# Mutating a minibinder against YafY

The target is the putative DNA-binding transcriptional regulator YafY from Actinomycetes.

Target sequence: MTSAASRDNHLTVRRVERQQHLIERLHASADRVTVGTLAHDFGVSERTIARDIERLRLSGVPVDVAPGRGGGAVIVRRADIPPIAFDLREIAALISSLTALGPTASESATSAMRKLTTALTGA

Starting minibinder: MTEEEKEEEWLRYLRKLARFLKRLLDEGKLSGEEEREIRALYEQLKAAIADGEVELRRIRRARRAAAQ

In silico complex, binder last:
């Protein structure tokens, strides 16, 4: 039986899944991708894509947006990210969160889960 | 990958991890807080496996129906 709180969590997971795929799509492109192109690629409205991009920016993802006709979004590339150390509890919490994404998680999320699982299991 | 293949791969991952977590809990080397968090994850994985098994059966039924 689904409660209102449970339904809200489900919607949040679906948004996270789309947003991760959006990040991958932007990373695959060397150039700006228009909101219209992204909407077409993902089968959603342009408004939905625009909201996703804004949420990504607020979360700290370095998406640069050029306004107007011929504009679009691109991920600003950064220097190498230094190694990050996690303890057991942090790994468990991350795996817990990634498990909620399920089998449709993006390649980046799946790769992160695999890395965390390997760190935990030694395999 | 097909929907079925993705679900099968997902279940393989969850089962492998659940087996490892069960062994880790059984070894008794975790601190109290670590044990609680690992046990919570283990229970979450068991629930996710059960859900995935139901979903896999649904996917397989739908594919068989479409093939006939």
């Amino acid at each position: 039986m689904t409660s209102a709180a449970s339904r809200d969590n489900h919607l949040t997971v679906r948004r996270v899944e789309r947003q991760q795929h959006l990040i991958e799509r932007l990373h695959a492109s060397a150039d700006r991708v228009t909101v219209g192109t992204l909407a077409h690629d993902f089968g959603v409205s342009e408004r939905t894509i625009a909201r996703d991009i804004e949420r990504l920016r607020l979360s700290g993802v370095p998406v640069d947006v050029a306004p107007g006709r011929g504009g679009g979004a691109v991920i600003v590339r950064r220097a190498d990210i230094p190694p990050i150390a996690f303890d057991l509890r942090e790994i468990a919490a991350l795996i817990s969160s990634l498990t909620a994404l399920g089998p449709t998680a993006s390649e980046s999320a799946t790769s992160a889960m695999r890395k965390l699982t390997t760190a935990l299991t030694g395999a | 990958m097909t929907e079925e293949e993705k679900e099968e791969e997902w279940l393989r991952y969850l089962r492998k991890l659940a087996r490892f977590l069960k062994r880790l809990l059984d070894e008794g080397k975790l601190s109290g807080e670590e044990e609680r968090e690992i046990r919570a994850l283990y229970e979450q994985l068991k629930a996710a496996i059960a859900d995935g098994e139901v979903e896999l059966r649904r996917i397989r039924r739908a594919r068989r129906a479409a093939a006939q």

All structures and outcomes here are computed, and none comes from an experiment.

## Trial 1: L41F

L41F is predicted to diminish binding relative to the starting design, which remains the baseline. Leu41, in the binder's second helix, rests against target Ala92, Ile95 and Ser96. Phenylalanine reaches the same residues, but binder Ile38 loses target Leu88 while binder Leu14 gains target Thr99. The bulkier ring may shift how the helices sit.

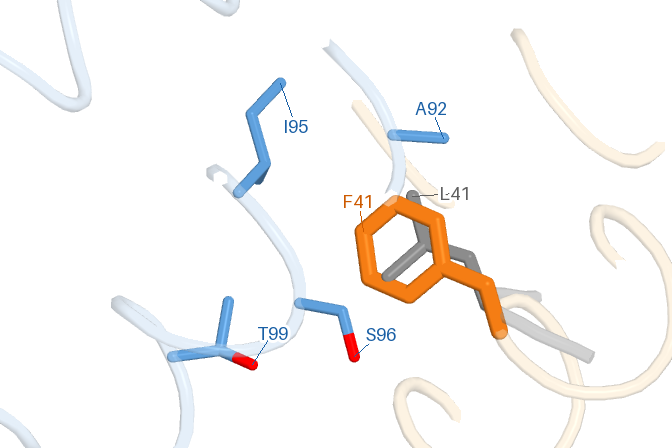
L41F beside target Ala92, Ile95, Ser96 and Thr99, with the old side chain in gray, the new one in orange and target residues in blue. Each close-up shows one of several predicted models, with close polar atoms joined by dashes; the discussion ignores those that don't recur across predictions.

## Trial 2: A48H

With A48H, predicted affinity is essentially unchanged. Ala48, in helix 2, only grazes target Thr99. Histidine makes fuller contact, and a salt bridge appears between binder Glu9 and target Arg114. These additions bring no clear benefit, so alanine stays.

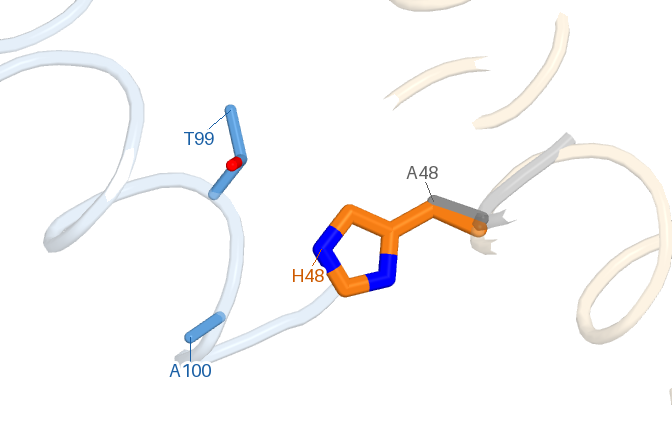
A48H next to target Thr99 and Ala100.

## Trial 3: W10I and I38W

Combining W10I with I38W makes predicted affinity decrease sharply. In the baseline, Trp10 of helix 1 spreads across target Thr99, Gly102, Pro103 and Met113, while Ile38 of helix 2 meets target Leu88. The variant cannot be placed reliably on the target. Losing a broad ring at one site or crowding the other could be responsible.

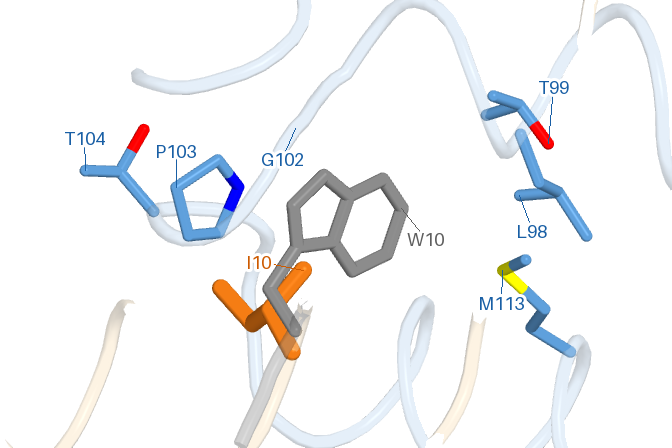
W10I, overlaid on the baseline pose, near target Thr99, Gly102, Pro103 and Met113.

## Trial 4: L17K and E34D

L17K and E34D together are predicted to diminish binding greatly. Binder Leu17 lightly touches target Ile95, Thr117, Leu120 and Thr121, and binder Glu34 lies against target Leu88 and Arg89. No dependable bound structure emerges for the variant. A lysine charge probably suits that largely nonpolar patch poorly, though the shorter aspartate may also contribute.

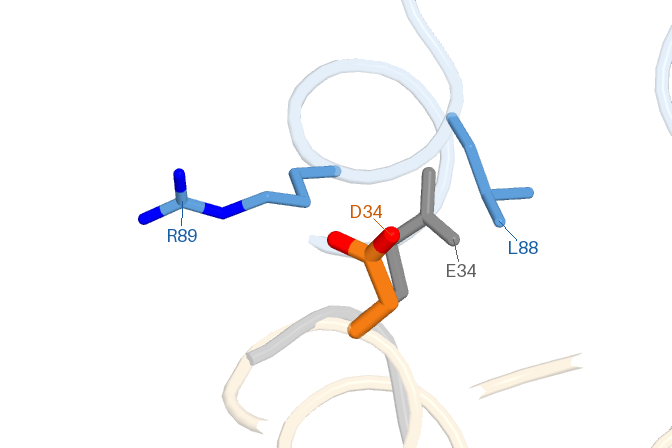
E34D, superimposed on the baseline pose, beside target Leu88 and Arg89.

## Trial 5: E34R and L41M

The modelled interface deteriorates severely with E34R and L41M, leaving the binder's position uncertain. Arginine puts a positive charge where binder Glu34 adjoins target Arg89, which could cause repulsion. Methionine brings a more flexible chain to the site facing target Ala92, Ile95 and Ser96. Their effects cannot be separated here.

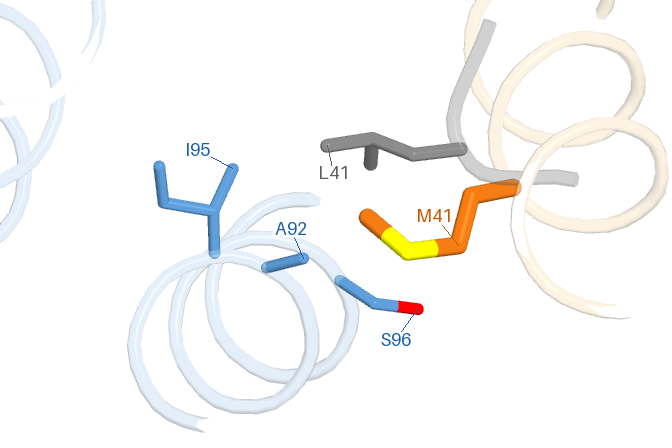
L41M with target Ala92, Ile95 and Ser96.

## Trial 6: E33P and E34Q

Predicted affinity decreases when E33P accompanies E34Q. Near the start of helix 2, Pro33 still touches target Arg89 but cannot form the salt bridge that Glu33 makes. Binder Gln34 keeps target Leu88 and loses Arg89. Removing negative charge beside the arginine is a plausible cost, and proline may also disturb the helix.

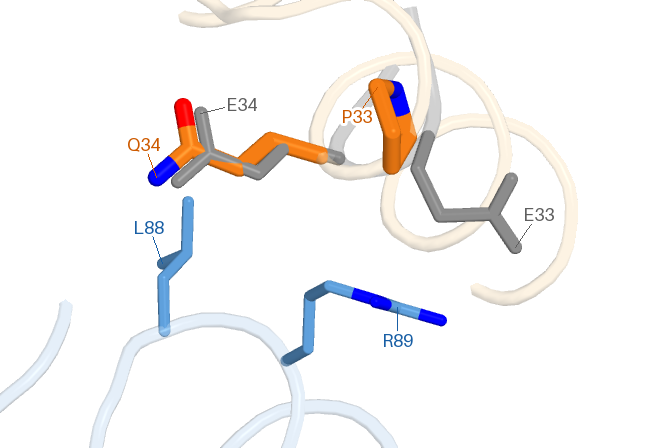
E33P and E34Q opposite target Leu88 and Arg89.

## Trial 7: W10T and E34Q

Pairing W10T with E34Q is predicted to diminish binding drastically, and the variant has no trustworthy docked arrangement. Threonine is probably too small to cover the surface that binder Trp10 spans from target Pro103 to Met113. E34Q also removes a charge near target Arg89, so the tryptophan's share remains unclear.

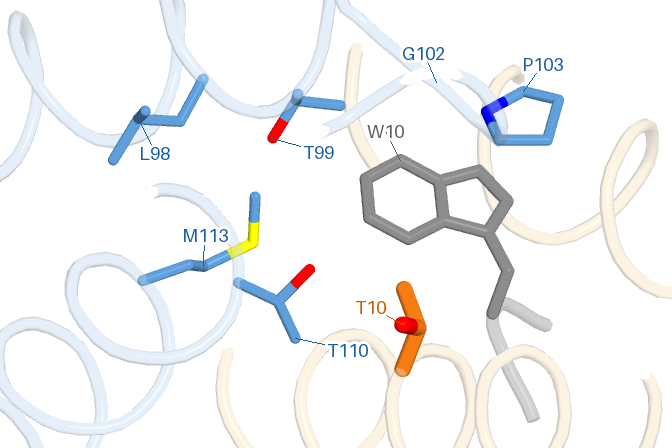
W10T among target Leu98, Thr99, Gly102, Pro103 and Met113.

## Trial 8: E7L and K16L

E7L and K16L are predicted to boost binding, and both join the baseline. In helix 1, Lys16 has no consistent partner on the target, whereas Leu16 settles against target Thr117 and Ala123. Binder position 7 only brushes target Pro103 with either side chain. The new nonpolar contact at position 16 is the likelier explanation, although neither mutation is tested alone.

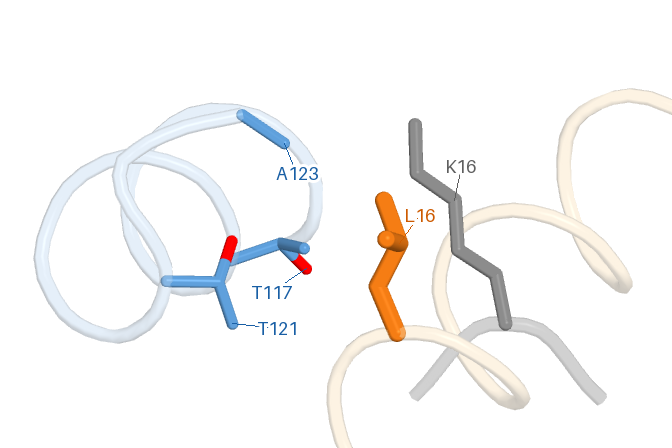
K16L alongside target Thr117, Thr121 and Ala123.

## Trial 9: Y13F and L45Y

Against the new baseline, Y13F with L45Y causes a large decrease in predicted affinity. Binder Tyr13 normally leans on target Met113 and Arg114, and binder Leu45 on target Thr99, but the variant's contacts are too uncertain to assign. The missing hydroxyl at position 13 could matter, as could the larger ring at position 45.

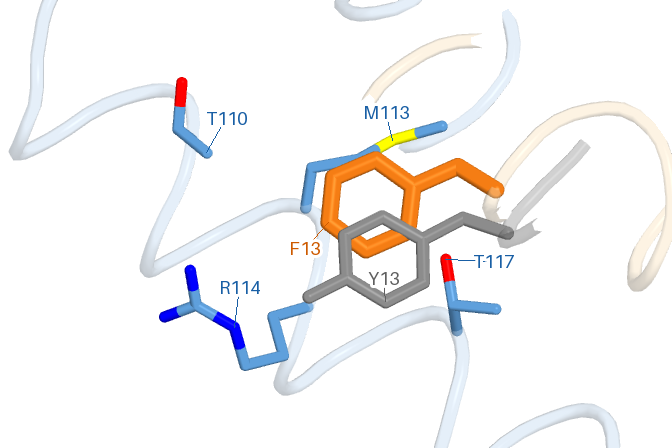
Y13F near target Thr110, Met113, Arg114 and Thr117.

## Trial 10: L17H and F20I

With L17H and F20I, the modelled interface deteriorates badly, and no convincing binding geometry remains. In the baseline, these helix 1 residues cover adjoining surfaces: Leu17 meets target Ile95 and Thr117, and Phe20 meets target Leu120 and Thr121. Making one more polar and the other smaller probably undermines this hydrophobic patch.

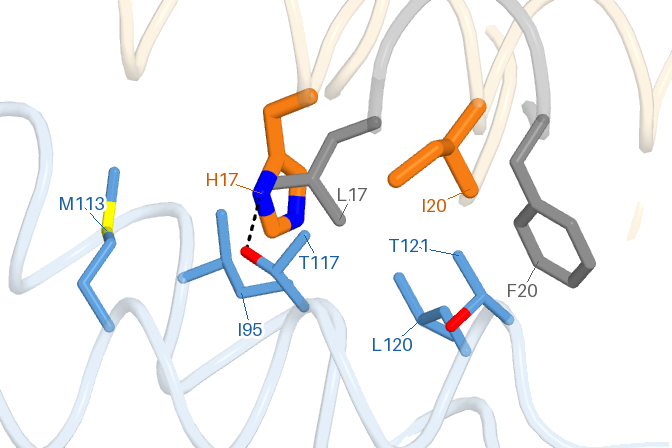
L17H and F20I facing target Ile95, Thr117, Leu120 and Thr121.

## Trial 11: L41I

L41I alone is predicted to diminish binding steeply. Isoleucine still touches target Ala92, Ile95 and Ser96, and binder Trp10 and Leu14 even gain contact with target Thr99, so the contacts do not explain the loss. Isoleucine branches closer to the backbone than leucine, which may suit this helical site less well.

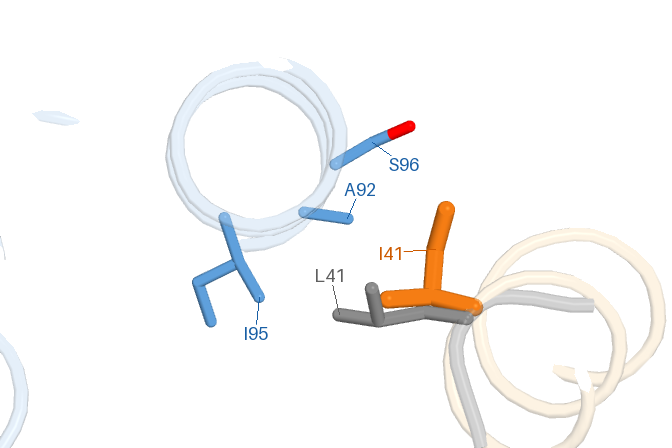
L41I against target Ala92, Ile95 and Ser96.

## Trial 12: Y13W

Predicted affinity decreases greatly with Y13W. The larger ring keeps target Arg114 but trades Met113 for Thr117. Binder Trp10, Leu16 and Leu24 lose their contacts with target Met113, Thr117 and Leu88, respectively, although binder Glu34 picks up Leu88. Tryptophan seems to fit here only at the expense of other binder residues.

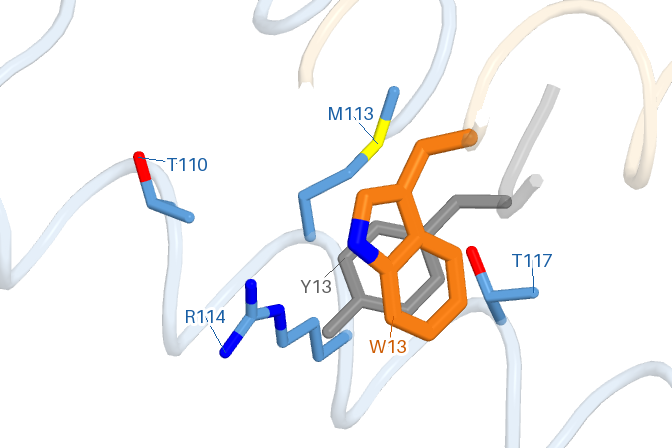
Y13W beside target Met113, Arg114 and Thr117.

## Trial 13: L41D

L41D makes the modelled interface deteriorate severely, with no reliable placement of the binder. Leucine covers the nonpolar side chains of target Ala92 and Ile95. Aspartate is shorter and charged, and burying it there would likely cost it favorable interactions with water while offering little in return.

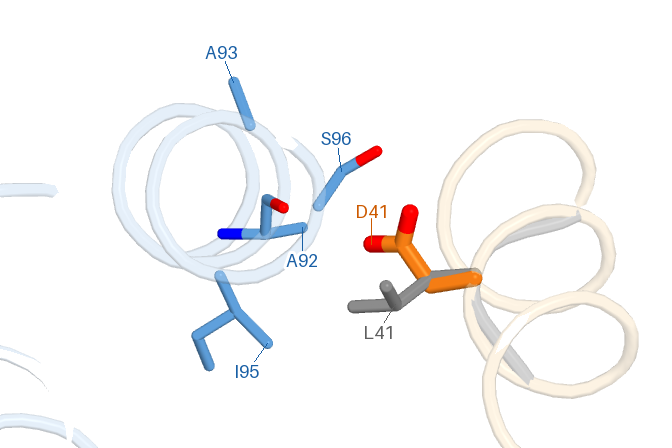
L41D, laid over the baseline pose, with target Ala92, Ala93, Ile95 and Ser96.

## Trial 14: F20K

F20K is predicted to diminish binding. Lysine keeps target Thr121 but gives up Leu120, and binder Trp10, Leu16 and Gln44 lose target Leu98, Thr117 and Thr99, respectively. New hydrogen bonds from binder Tyr13 to target Thr117 and the Met113 backbone do not compensate, suggesting that position 20 needs a broad hydrophobic side chain.

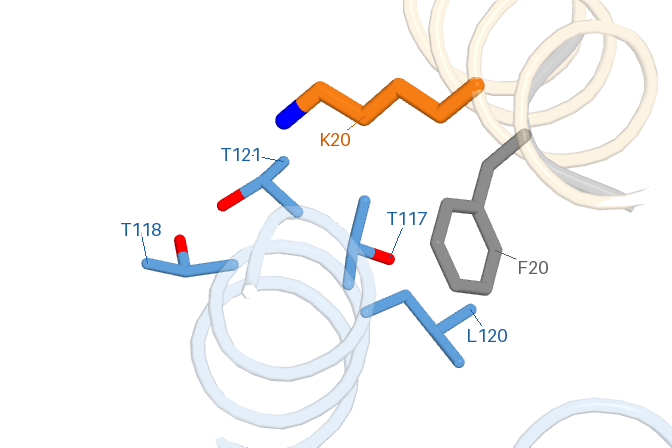
F20K near target Thr117, Leu120 and Thr121.

## Trial 15: F20W

With F20W the modelled interface improves, and the mutation is carried forward. Tryptophan retains target Leu120 and Thr121 and also reaches Leu88, which binder Leu24 no longer touches. Binder Leu7 and Leu14 gain contact with target Pro103 and Thr99, respectively. The larger ring probably helps by spanning hydrophobic residues on both target helices.

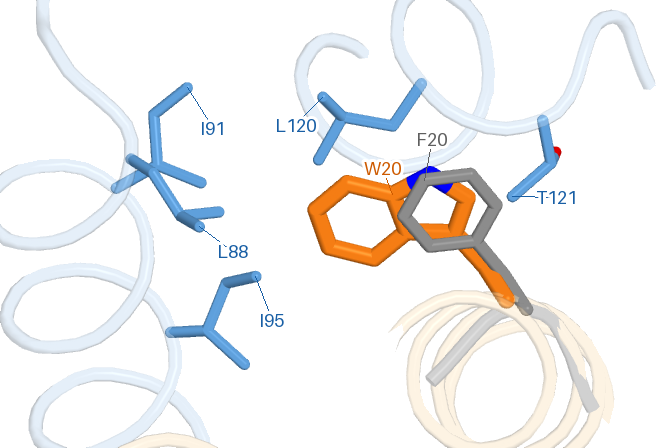
F20W among target Leu88, Ile91, Ile95, Leu120 and Thr121.

## Trial 16: E33D and L41H

E33D plus L41H brings a steep decrease in predicted affinity. The shorter binder Asp33 loses the salt bridge to target Arg89. Binder His41 hydrogen-bonds to target Ser96 and touches Ala93, but leaves Ile95. Either loss could outweigh the gains, which also include binder Trp20 reaching target Ile91 and binder Leu24 regaining target Leu88.

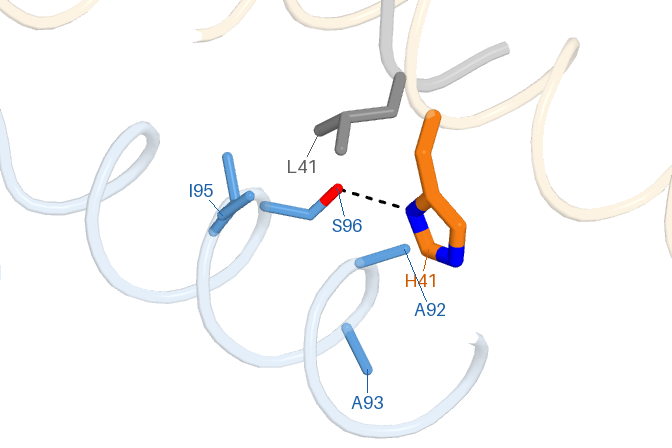
L41H next to target Ala92, Ala93, Ile95 and Ser96.

## Trial 17: L7Q and E37D

Predicted affinity increases with L7Q and E37D, so the baseline takes both. Binder Asp37 keeps the salt bridge to target Arg89 without glutamate's close packing, and binder Gln7 touches target Pro103 more lightly than leucine does. Binder Leu24 regains target Leu88, while binder Leu14 loses target Thr99. These shifts give no clear reason for the gain.

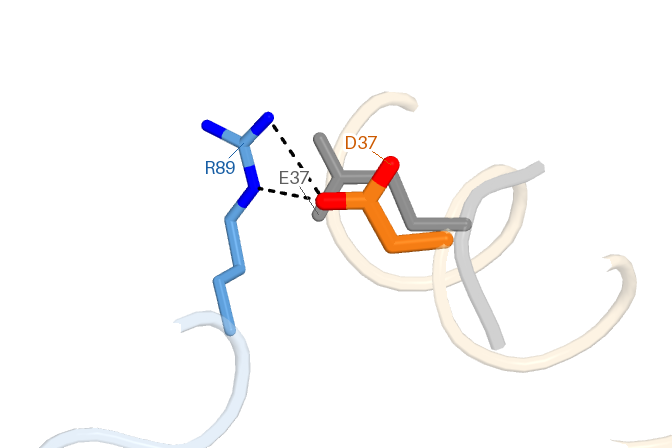
E37D beside target Arg89.

## Trial 18: L16V and A48L

Together, L16V and A48L are predicted to diminish binding sharply. The shorter binder Val16 no longer reaches target Thr117 or Ala123. Binder Leu17 also loses target Ile95 and Thr117, and binder Trp10 loses target Leu98. Gains elsewhere, including binder Leu48 against target Thr99, appear unable to offset the looser fit of helix 1.

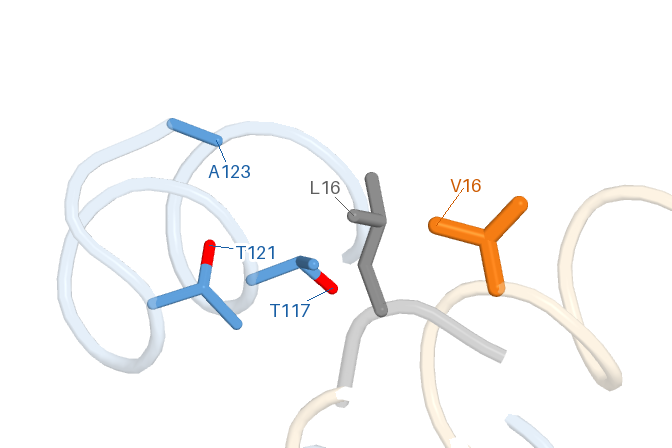
L16V with target Thr117, Thr121 and Ala123.

## Trial 19: Y13L and L17V

The modelled interface deteriorates with Y13L and L17V, and neither is kept. Binder Leu13 holds target Arg114 and Thr117 but loses Met113, while binder Val17 retains target Ile95 and Thr117. The smaller side chains may fill the interface less completely, a cost that a new salt bridge from binder Glu9 to target Arg114 does not appear to cover.

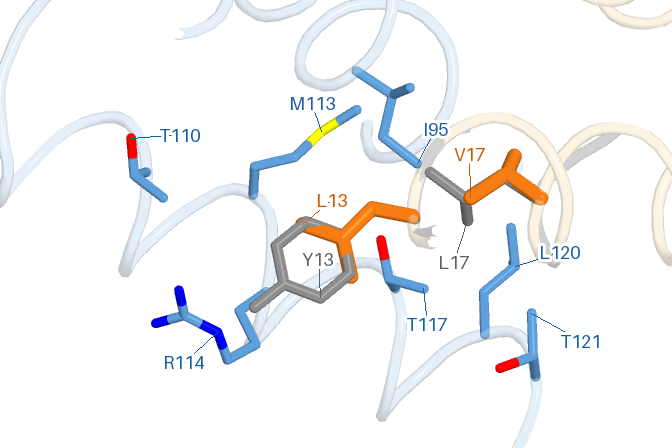
Y13L and L17V facing target Ile95, Met113, Arg114 and Thr117.

## The best design and what the target wants

The best design is the one from trial 17. It differs from the start by E7Q, K16L, F20W and E37D, and its predicted affinity is much higher.

Final sequence: MTEEEKQEEWLRYLRLLARWLKRLLDEGKLSGEEERDIRALYEQLKAAIADGEVELRRIRRARRAAAQ

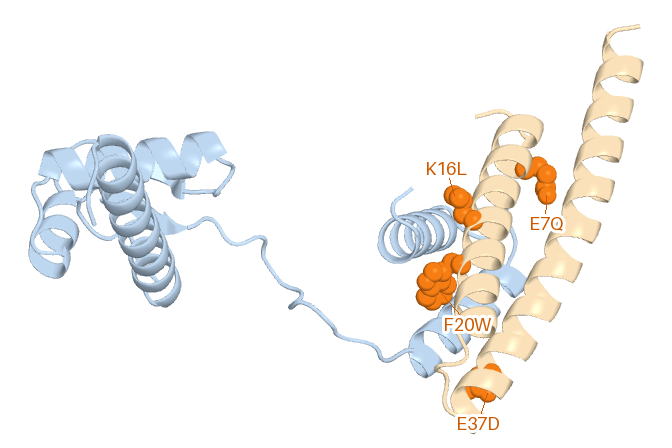
The final complex, with the target in pale blue, the binder in pale orange and the side chains that differ from the start as orange spheres.

On binder helix 1, the predictions favor a stripe of aromatic and aliphatic side chains. Trp10 covers the target's Gly102–Pro103 loop and Met113, Tyr13 lies along target Met113, Arg114 and Thr117, and Leu16 and Leu17 flank target Thr117. At position 20, tryptophan ranks above phenylalanine and lysine below it. Extra bulk is not always welcome, as tryptophan at position 13 shows. The evidence for positions 10, 16 and 17 comes only from paired mutations.

On binder helix 2, the clearest preference is for leucine at position 41, against target Ala92, Ile95 and Ser96. Binder Gln44 hydrogen-bonds to that serine, while binder Ile38 and Leu45 meet target Leu88 and Thr99. Acidic residues at binder positions 33, 34 and 37 surround target Arg89, with Glu33 and Asp37 forming salt bridges.

The predictions argue against putting charge into the hydrophobic patches, shrinking the side chains of the helix 1 stripe, removing the acids around target Arg89, or replacing binder Leu41, even with its isomer isoleucine.